# Designing a minibinder against RimM

The surface covered by the starting binder lay near the C-terminal end of RimM, a 16S rRNA processing protein, here from a hydrothermal vent metagenome. It consisted of strands bearing aromatic and aliphatic side chains, bordered by charged residues and loops. The binder was a helical protein of 66 residues.

Target sequence: MTKEFKKDHASAGSLSQLRDGENLQIAAGRLTGPHGVRGEIKLLPFFPDAFASLVGHTLLIESDKNSSVTQKKIVSIRGGERPIVKLEGIDSPEEARLICPATALAPLKLMPPLPEGKYYYEQIVGLPVVNLEGEPLGRLAGFFSAGEKDVWQIKTADGGELLLPCIPETLKKVDLSKGEIVMEPMEEF

Starting binder: SPEEREAIIQRLKKRFLDRANDALQDGELSDDEREIVRAVAEELLRNSPNGAHRRFAEAILRALDQ

The predicted pose of the binder on its target:
């Protein structure tokens, strides 16, 4: 008989596991719909050069239809600017349609390192945000695009929120080793 | 759902512009901040189903041009 060890602090551990370096999953592309009759799928890569290096690796596939997550190996990618991906085990348009639309998730370790000062959002979402004095502002909860820059949503402890643009006046530091973000609120400028 | 997510994003953009308008009226926006405020206002003007929000975005854009 096999013996199982009890997990400790499962709820907090789940978030910590998602942020544990090599286990962190990065949204690498969208599987948008079937292509052809052999189960190939149209791909919108979020990081085109990086997605090509994922061939031969098993990714998590998160389907929008039922929030299910499955593992699928990337068998091949073709088509250049309009990439088409073949997943192991998906061999008909009907099977492709059951999965799509979906997000392909890749482990951080398989993703290219980003230049200094750039981050995958999965690395920083949920981190505590403090001001220059170290006082807590909240936690990073989301973002939206504003041209070539983003506005970050910081949820505060009282249930409110701050909407801070990611520009040098507001974003001072992202310290992944300490697990915190340093921002200066916009309205005090 | 996609519709719910889009509605949340539009609400956040409107709230961002509300807060930015206060700073704009006080002359407290840097050039970088003004660029972001412009981008958000232009998107809200293009995409919001709410006519009052679109009129607000237009007013923000006029103020930024001053």
């Amino acid at each position: 008989m096999t013996k199982e060890f009890k997990k400790d602090h499962a709820s907090a551990g789940s978030l910590s596991q998602l942020r544990d370096g090599e286990n962190l999953q990065i949204a690498a592309g969208r599987l948008t719909g079937p292509h052809g009759v052999r189960g190939e799928i149209k791909l919108l890569p979020f990081f085109p050069d990086a997605f090509a290096s994922l061939v031969g690796h098993t990714l998590l596939i998160e389907s929008d239809k039922n929030s299910s997550v499955t593992q699928k190996k990337i068998v091949s990618i073709r088509g250049g600017e309009r990439p088409i991906v073949k997943l192991e085990g998906i061999d008909s348009p009907e099977e492709a349609r059951l999965i799509c639309p979906a997000t392909a998730l890749a482990p951080l370790k398989l993703m290219p390192p980003l230049p200094e000062g750039k981050y995958y959002y999965e690395q920083i979402v949920g981190l505590p945000v403090v001001n220059l004095e170290g006082e807590p502002l909240g936690r990073l909860a989301g973002f939206f695009s504003a041209g070539e820059k983003d506005v970050w949503q910081i949820k505060t402890a009282d249930g409110g929120e701050l909407l801070l643009p990611c520009i040098p006046e507001t974003l001072k530091k992202v310290d992944l080793s300490k697990g915190e973000i340093v921002m200066e609120p916009m309205e005090e400028f | 759902s996609p519709e719910e997510r889009e509605a949340i994003i539009q609400r956040l953009k409107k709230r961002f512009l509300d807060r930015a308008n206060d700073a704009l009226q006080d002359g407290e926006l840097s050039d970088d901040e003004r660029e972001i405020v412009r981008a958000v206002a232009e998107e809200l003007l293009r995409n919001s189903p709410n006519g009052a929000h679109r009129r607000f975005a237009e007013a923000i854009l006029r103020a930024l041009d001053q």

All structures and all gains or losses in binding were computed, and none was checked by experiment. Each variant was made from the running best, initially the starting binder, and compared with it. Mutations were always in the binder.

## Variant 1

Lys13 to Glu changed a helix 1 residue resting on target Phe144, while Asn21 to Lys and Asn47 to Glu changed residues with no steady target contact. The variant was expected to be a weaker binder and was dropped. It could not be placed reliably on the target, so the cause remained unclear.

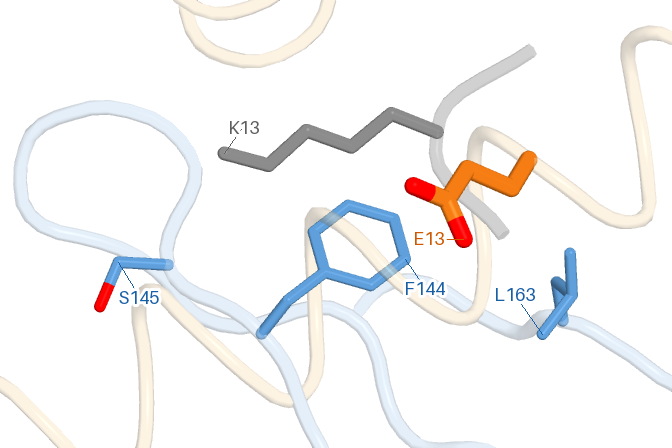
Lys13 to Glu is overlaid on the earlier pose, with the old side chain gray, the new one orange and target Phe144, Ser145 and Leu163 blue. Here and below, any dashes link polar atoms that lie close in one sampled model; a bond that most other predictions lack is treated as absent in the text.

## Variant 2

The mutations were Leu12 to Ala, Phe16 to Leu and Ile36 to Val. Leu12 had touched target Phe144 and Gln153; Phe16, target Phe144, Val151 and Leu163; and Ile36, target Lys149, Pro165 and Ile167. A weaker binder was predicted, with no dependable binding position. All three side chains shrank, probably leaving hydrophobic surface poorly covered.

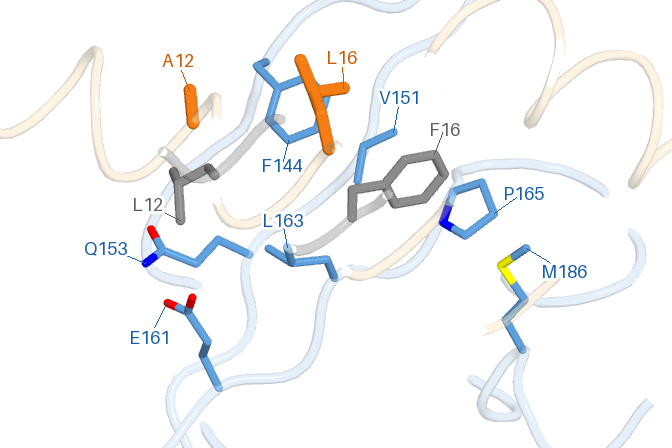
Phe16 to Leu and Leu12 to Ala are overlaid on the earlier pose near target Phe144, Val151, Gln153 and Leu163.

## Variant 3

Lys13 to Val and Phe16 to Ile altered two neighbors of target Phe144, and Ile36 to Met altered the helix 2 contact with target Pro165 and Ile167. This combination was expected to bind more weakly. Its placement was uncertain, but losing the aromatic ring and putting two beta-branched residues into helix 1 may both have hurt.

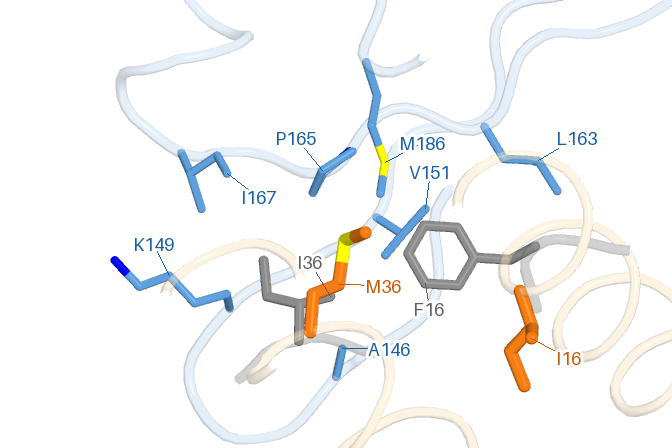
Ile36 to Met and Phe16 to Ile are overlaid on the earlier pose near target Val151, Leu163, Pro165 and Ile167.

## Variant 4

Lys13 to Leu, beside target Phe144, came with Asn47 to His and Asn50 to His, in helix 2 and the following loop, where neither asparagine had a lasting contact. The prediction was a weaker binder. No trustworthy complex emerged to explain it.

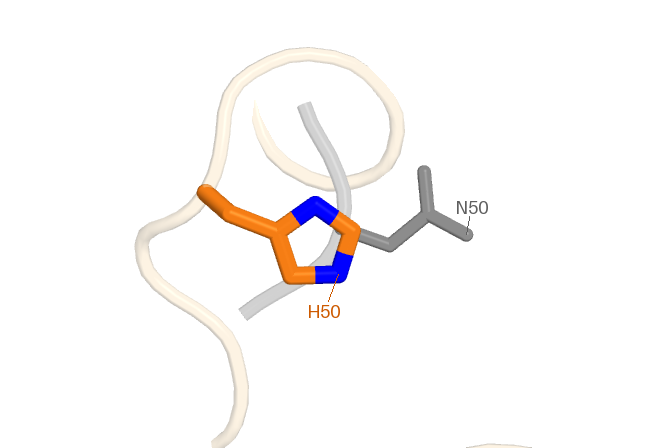
Asn50 to His is overlaid on the earlier pose, with no target residue close enough to draw.

## Variant 5

Leu29 to Ile changed a loop residue without a steady partner, and Glu33 to Pro changed a helix 2 residue touching target Met186. Binding was expected to weaken, and the pose was unresolved. Proline lacks a backbone amide hydrogen and may have disturbed the start of the helix. The starting binder remained the running best.

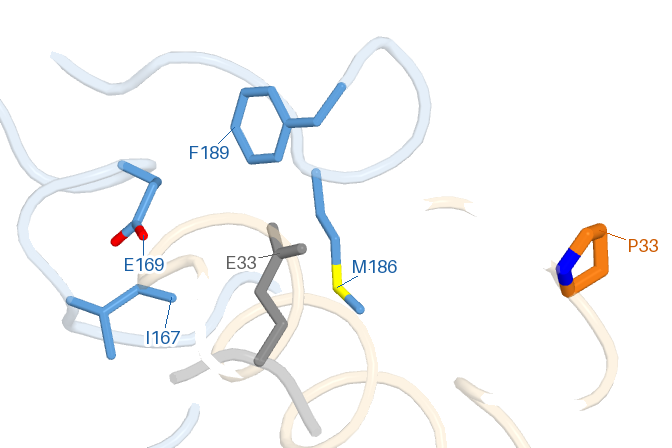
Glu33 to Pro is overlaid on the earlier pose near target Ile167, Glu169, Met186 and Phe189.

## Variant 6

Glu43 to Gly and Asn47 to Asp in helix 2 joined Arg55 to Glu in helix 3. None of the old residues had consistently touched the target. The variant was expected to be a much stronger binder and became the running best.

The new residues made no steady contact either. Elsewhere, binder Ala23 met target Glu188, and binder Glu33 came near that same negative charge. These contacts did not explain so large a gain, which may have arisen indirectly through the binder's fold.

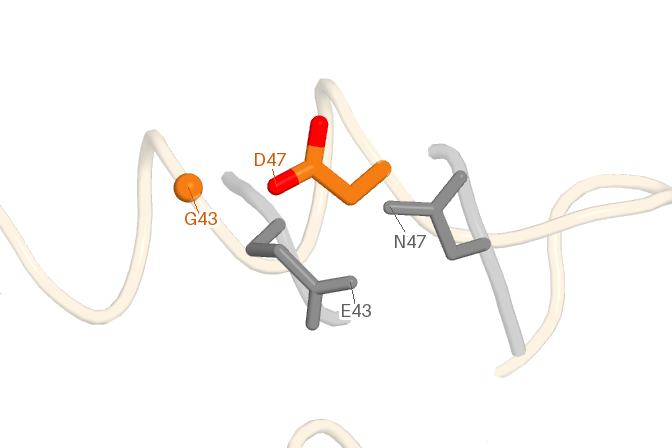
Asn47 to Asp and Glu43 to Gly are shown, with no target residue near enough to draw.

## Variant 7

The mutations were Lys13 to Glu, Phe16 to Tyr and Glu33 to Gln. Lys13 had rested on target Phe144, Phe16 on target Phe144, Val151, Leu163 and Phe189, and Glu33 on target Met186 and Phe189, near Glu188. A weaker binder was expected, so the variant was set aside.

Glu13 and Tyr16 kept the old partners, while Gln33 only grazed its neighbors. Binder Arg19 gained salt bridges to target Glu161 and Glu188. A hydroxyl in a hydrophobic site, or the looser contact at position 33, may have outweighed them.

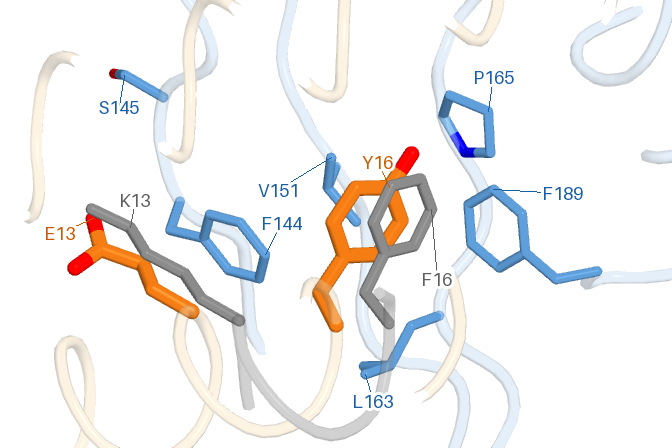
Phe16 to Tyr and Lys13 to Glu are shown with target Phe144, Val151, Leu163 and Phe189.

## Variant 8

Leu12 to Ile and Phe16 to Tyr changed two residues lying against target Phe144, and Ala39 to Gly changed one touching target Ala146. The result was predicted to be a much weaker binder.

Ile12 kept target Phe144 but traded Gln153 for Leu163, Tyr16 kept its partners, and Gly39 only brushed target Ala146 and Gly147. Binder Arg15 stopped resting on target Glu161. The added hydroxyl and a flexible glycine within helix 2 were both plausible costs.

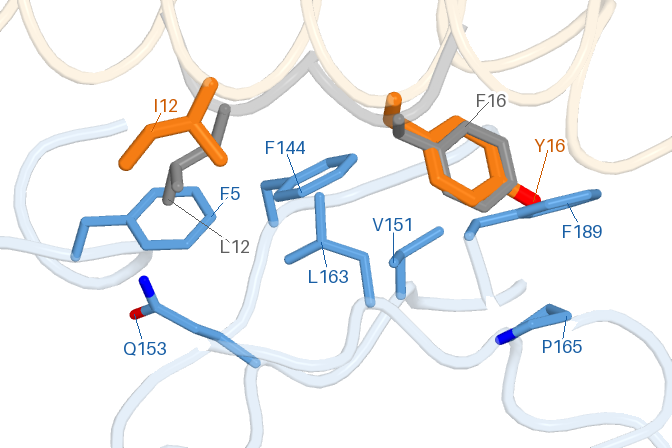
Phe16 to Tyr and Leu12 to Ile are shown with target Phe144, Val151, Gln153 and Leu163.

## Variant 9

This variant combined Pro2 to Phe, Lys13 to Glu and Asp32 to Arg. Pro2 had no steady partner, Lys13 touched target Phe144, and Asp32 sat near the like-charged target Glu169. It was expected to be a stronger binder and became the running best.

The pose shifted. Phe2 lay against target Arg30 and Phe46, Glu13 stayed on target Phe144, and Arg32 formed a salt bridge with target Glu169. Binder Arg5 now touched target Tyr121 and paired with Glu122, although some contacts were lost, including binder Phe16 with target Leu163. The wider footprint and the switch from repulsion to attraction probably helped, but no mutation was isolated.

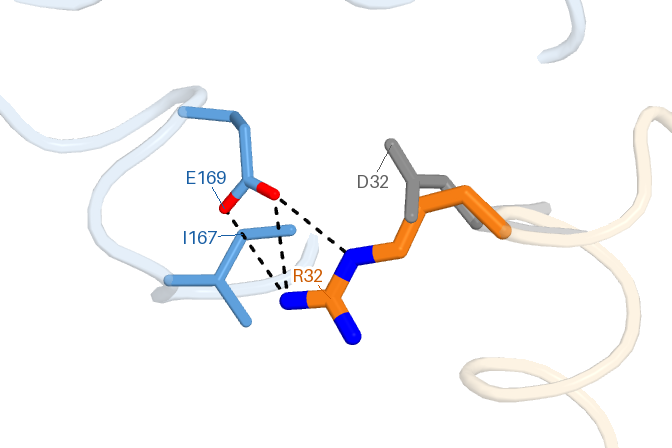
Asp32 to Arg is shown near target Ile167 and Glu169, with the old binder overlaid on the new pose.

## Variant 10

Arg5 to Lys changed the partner of target Tyr121 and Glu122, and Leu44 to Arg changed a helix 2 residue against target Phe144 and Ala146. The expected binding was far weaker, and no reliable pose was found. Placing a charge on that nonpolar patch was a likely penalty, and lysine may have substituted poorly for arginine's flat guanidinium group.

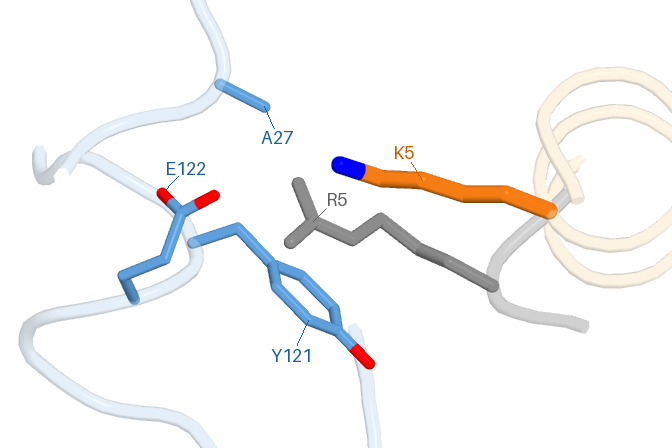
Arg5 to Lys is shown with target Ala27, Tyr121 and Glu122.

## Variant 11

Phe16 to Met, Leu29 to Phe and Val40 to Pro were made together. Phe16 had touched target Phe144, Val151 and Phe189; Leu29, target Glu188; and Val40, target Phe144, Ala146, Lys149 and Val151. A much weaker binder was predicted, and its position could not be settled. A mid-helix proline probably distorted helix 2, while methionine removed a central ring.

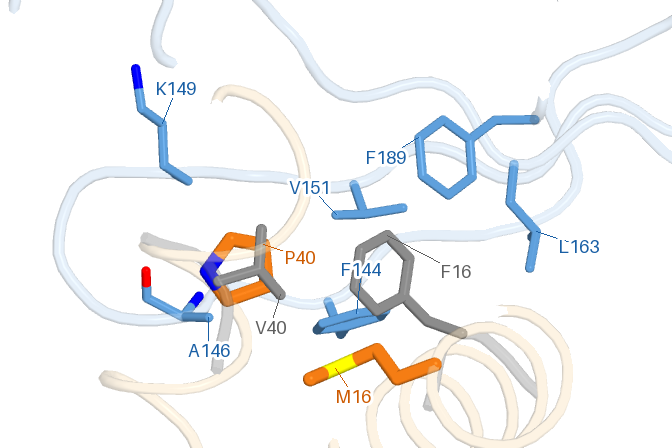
Val40 to Pro and Phe16 to Met are overlaid on the earlier pose near target Phe144, Ala146, Val151 and Phe189.

## Variant 12

Glu13 to Arg altered a contact with target Phe144. Arg15 to Ile replaced a residue that touched target Leu163 and formed a salt bridge with Glu161. The pair was expected to make a weaker binder.

Arg13 kept its contact and added a hydrogen bond to target Ser145, but Ile15 retained only target Leu163. Binder Leu12 also lost target Gly142 and Phe143. Giving up the salt bridge may have cost more than the new contacts returned.

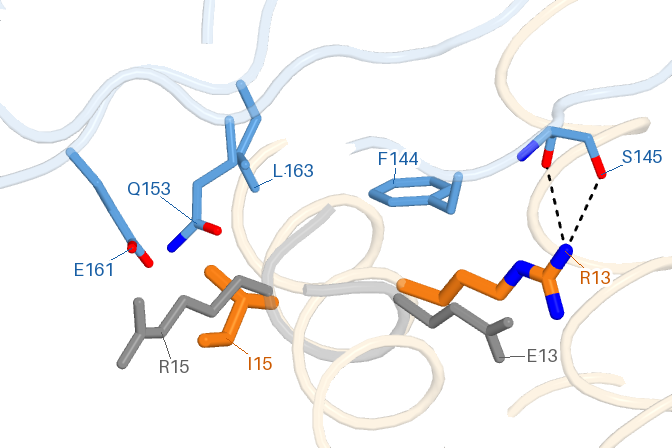
Arg15 to Ile and Glu13 to Arg are shown with target Phe144, Ser145, Glu161 and Leu163.

## Variant 13

Phe16 to Leu, at target Phe144, Val151 and Phe189, was combined with Arg19 to Trp and Leu29 to Lys. Arg19 had paired with target Glu161 and touched Leu163, and Leu29 had touched target Glu188. This was expected to be a far weaker binder. It had no credible placement, plausibly because both the ring at 16 and the charge at 19 were gone.

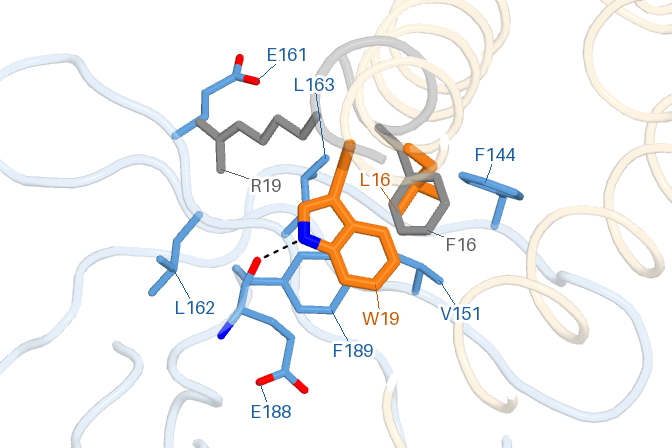
Phe16 to Leu and Arg19 to Trp are shown with target Phe144, Val151, Glu161 and Phe189.

## Variant 14

The mutations were Phe2 to Glu, Leu12 to Gln and Arg19 to Met. Phe2 had rested on target Arg30 and Phe46, Leu12 on target Gly142 through Phe144 and Gln153, and Arg19 had paired with target Glu161. Predicted binding fell sharply, leaving the pose undetermined. Making two hydrophobic contacts polar while removing a salt bridge probably weakened several parts of the interface at once.

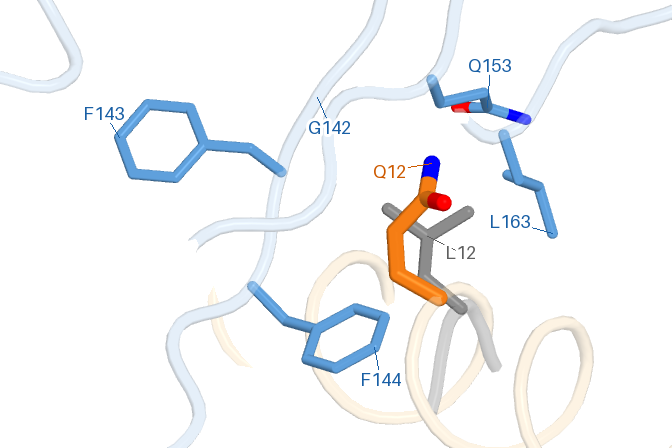
Leu12 to Gln is overlaid on the earlier pose near target Gly142, Phe143, Phe144 and Gln153.

## Variant 15

Leu12 to Ile changed the contact with target Gly142, Phe143, Phe144 and Gln153, while Phe56 to Lys changed a helix 3 residue with no steady partner. A stronger binder was expected, and this became the running best.

Ile12 kept all those contacts except target Phe143, and Lys56 made no lasting one. Binder Ile9 reached target Tyr121, and binder Arg19 lay against target Phe189 and hydrogen-bonded to its backbone. Binder Glu28 and Glu33 no longer sat near target Glu188, which may have eased repulsion. Ile12 had also appeared in variant 8, so it did not guarantee a gain.

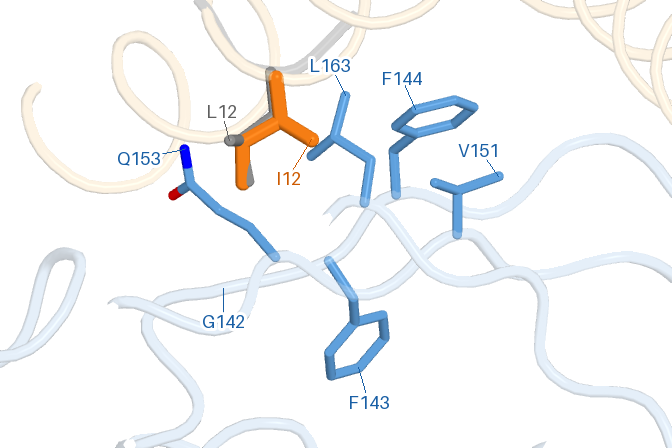
Leu12 to Ile is shown with target Gly142, Phe143, Phe144 and Gln153.

## Variant 16

Phe16 to Tyr added a hydroxyl to the ring touching target Phe144, Val151 and Phe189, and Asp47 to Ala changed a residue that only skimmed target Gly147. The variant was expected to be a much weaker binder and could not be positioned with confidence. As in variants 7 and 8, the hydroxyl may have suited this nonpolar site poorly, though Asp47 could also have mattered.

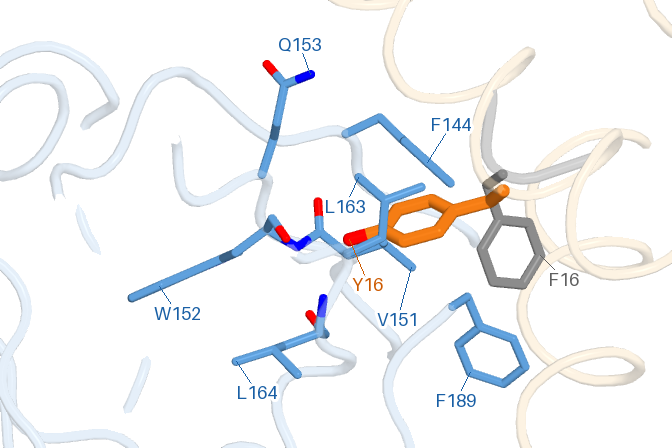
Phe16 to Tyr is overlaid on the earlier pose near target Phe144, Val151, Leu163 and Phe189.

## Variant 17

Glu4 to Ala, Glu13 to Asp and Arg32 to Ile came together. Glu4 had no steady partner, Glu13 touched target Phe144, and Arg32 paired with target Glu169 while touching Glu187. Much weaker binding was predicted, without a dependable complex. Isoleucine could not form the salt bridge, and the shorter aspartate may have covered the target's ring less well.

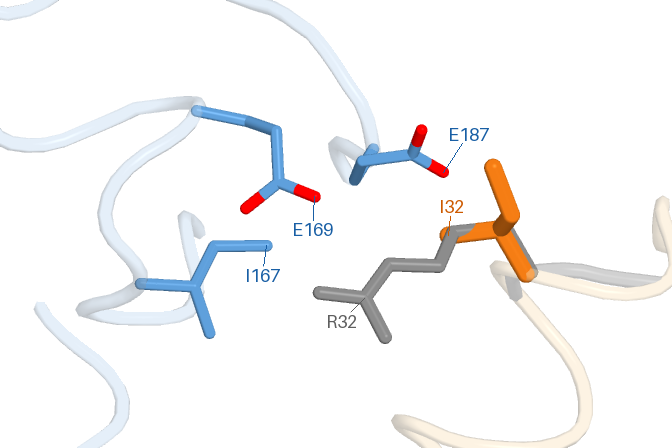
Arg32 to Ile is overlaid on the earlier pose near target Ile167, Glu169 and Glu187.

## Variant 18

Arg5 to Ser shortened the partner of target Tyr121 and Glu122, and Ile8 to Val shortened a residue in slight contact with target Tyr121 and Ala141. The outcome was expected to be a weaker binder.

Neither new residue held a steady contact. Binder Ile9 also lost target Tyr121, and binder Arg19 lost target Phe189. Although binder Phe16 regained target Leu163, the start of helix 1 had apparently lost its anchor.

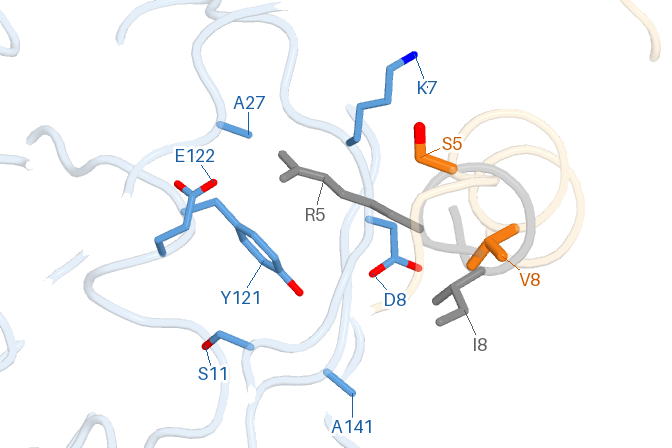
Arg5 to Ser and Ile8 to Val are shown with target Ala27, Tyr121, Glu122 and Ala141.

## The best design

Variant 15 was the overall best, carrying the mutations of variants 6, 9 and 15. Its interface was modelled with confidence, and it was expected to be a much stronger binder than the starting design.

Final binder: SFEEREAIIQRIEKRFLDRANDALQDGELSDREREIVRAVAEGLLRDSPNGAHREKAEAILRALDQ

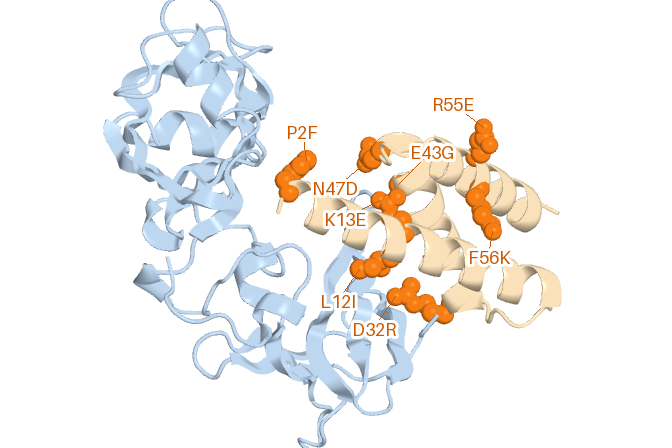
The final complex shows the target in pale blue and the binder in pale orange, with side chains that differ from the start as orange spheres.

## What this target wants from a binder

The predictions favored a hydrophobic center around target Phe144, Val151 and Phe189. Binder Phe16 touched all three, supported by aliphatic side chains at 9, 12, 36, 37, 40 and 44. Every variant that replaced Phe16 fared worse, even with tyrosine, although each carried other mutations.

Around that center, the predictions favored arginines facing the target's glutamates: binder Arg5 with Glu122, Arg15 and Arg19 with Glu161, and Arg32 with Glu169. Binder Phe2 extended the interface to target Arg30 and Phe46. Positions without steady contacts also mattered, since the one large predicted gain came from mutating 43, 47 and 55 together.

The predictions disfavored variants that removed those arginines, shrank the central hydrophobic residues, made positions 2, 12 or 44 polar, or put proline into helix 2. Because mutations always came in groups, these preferences remained inferences about any single position.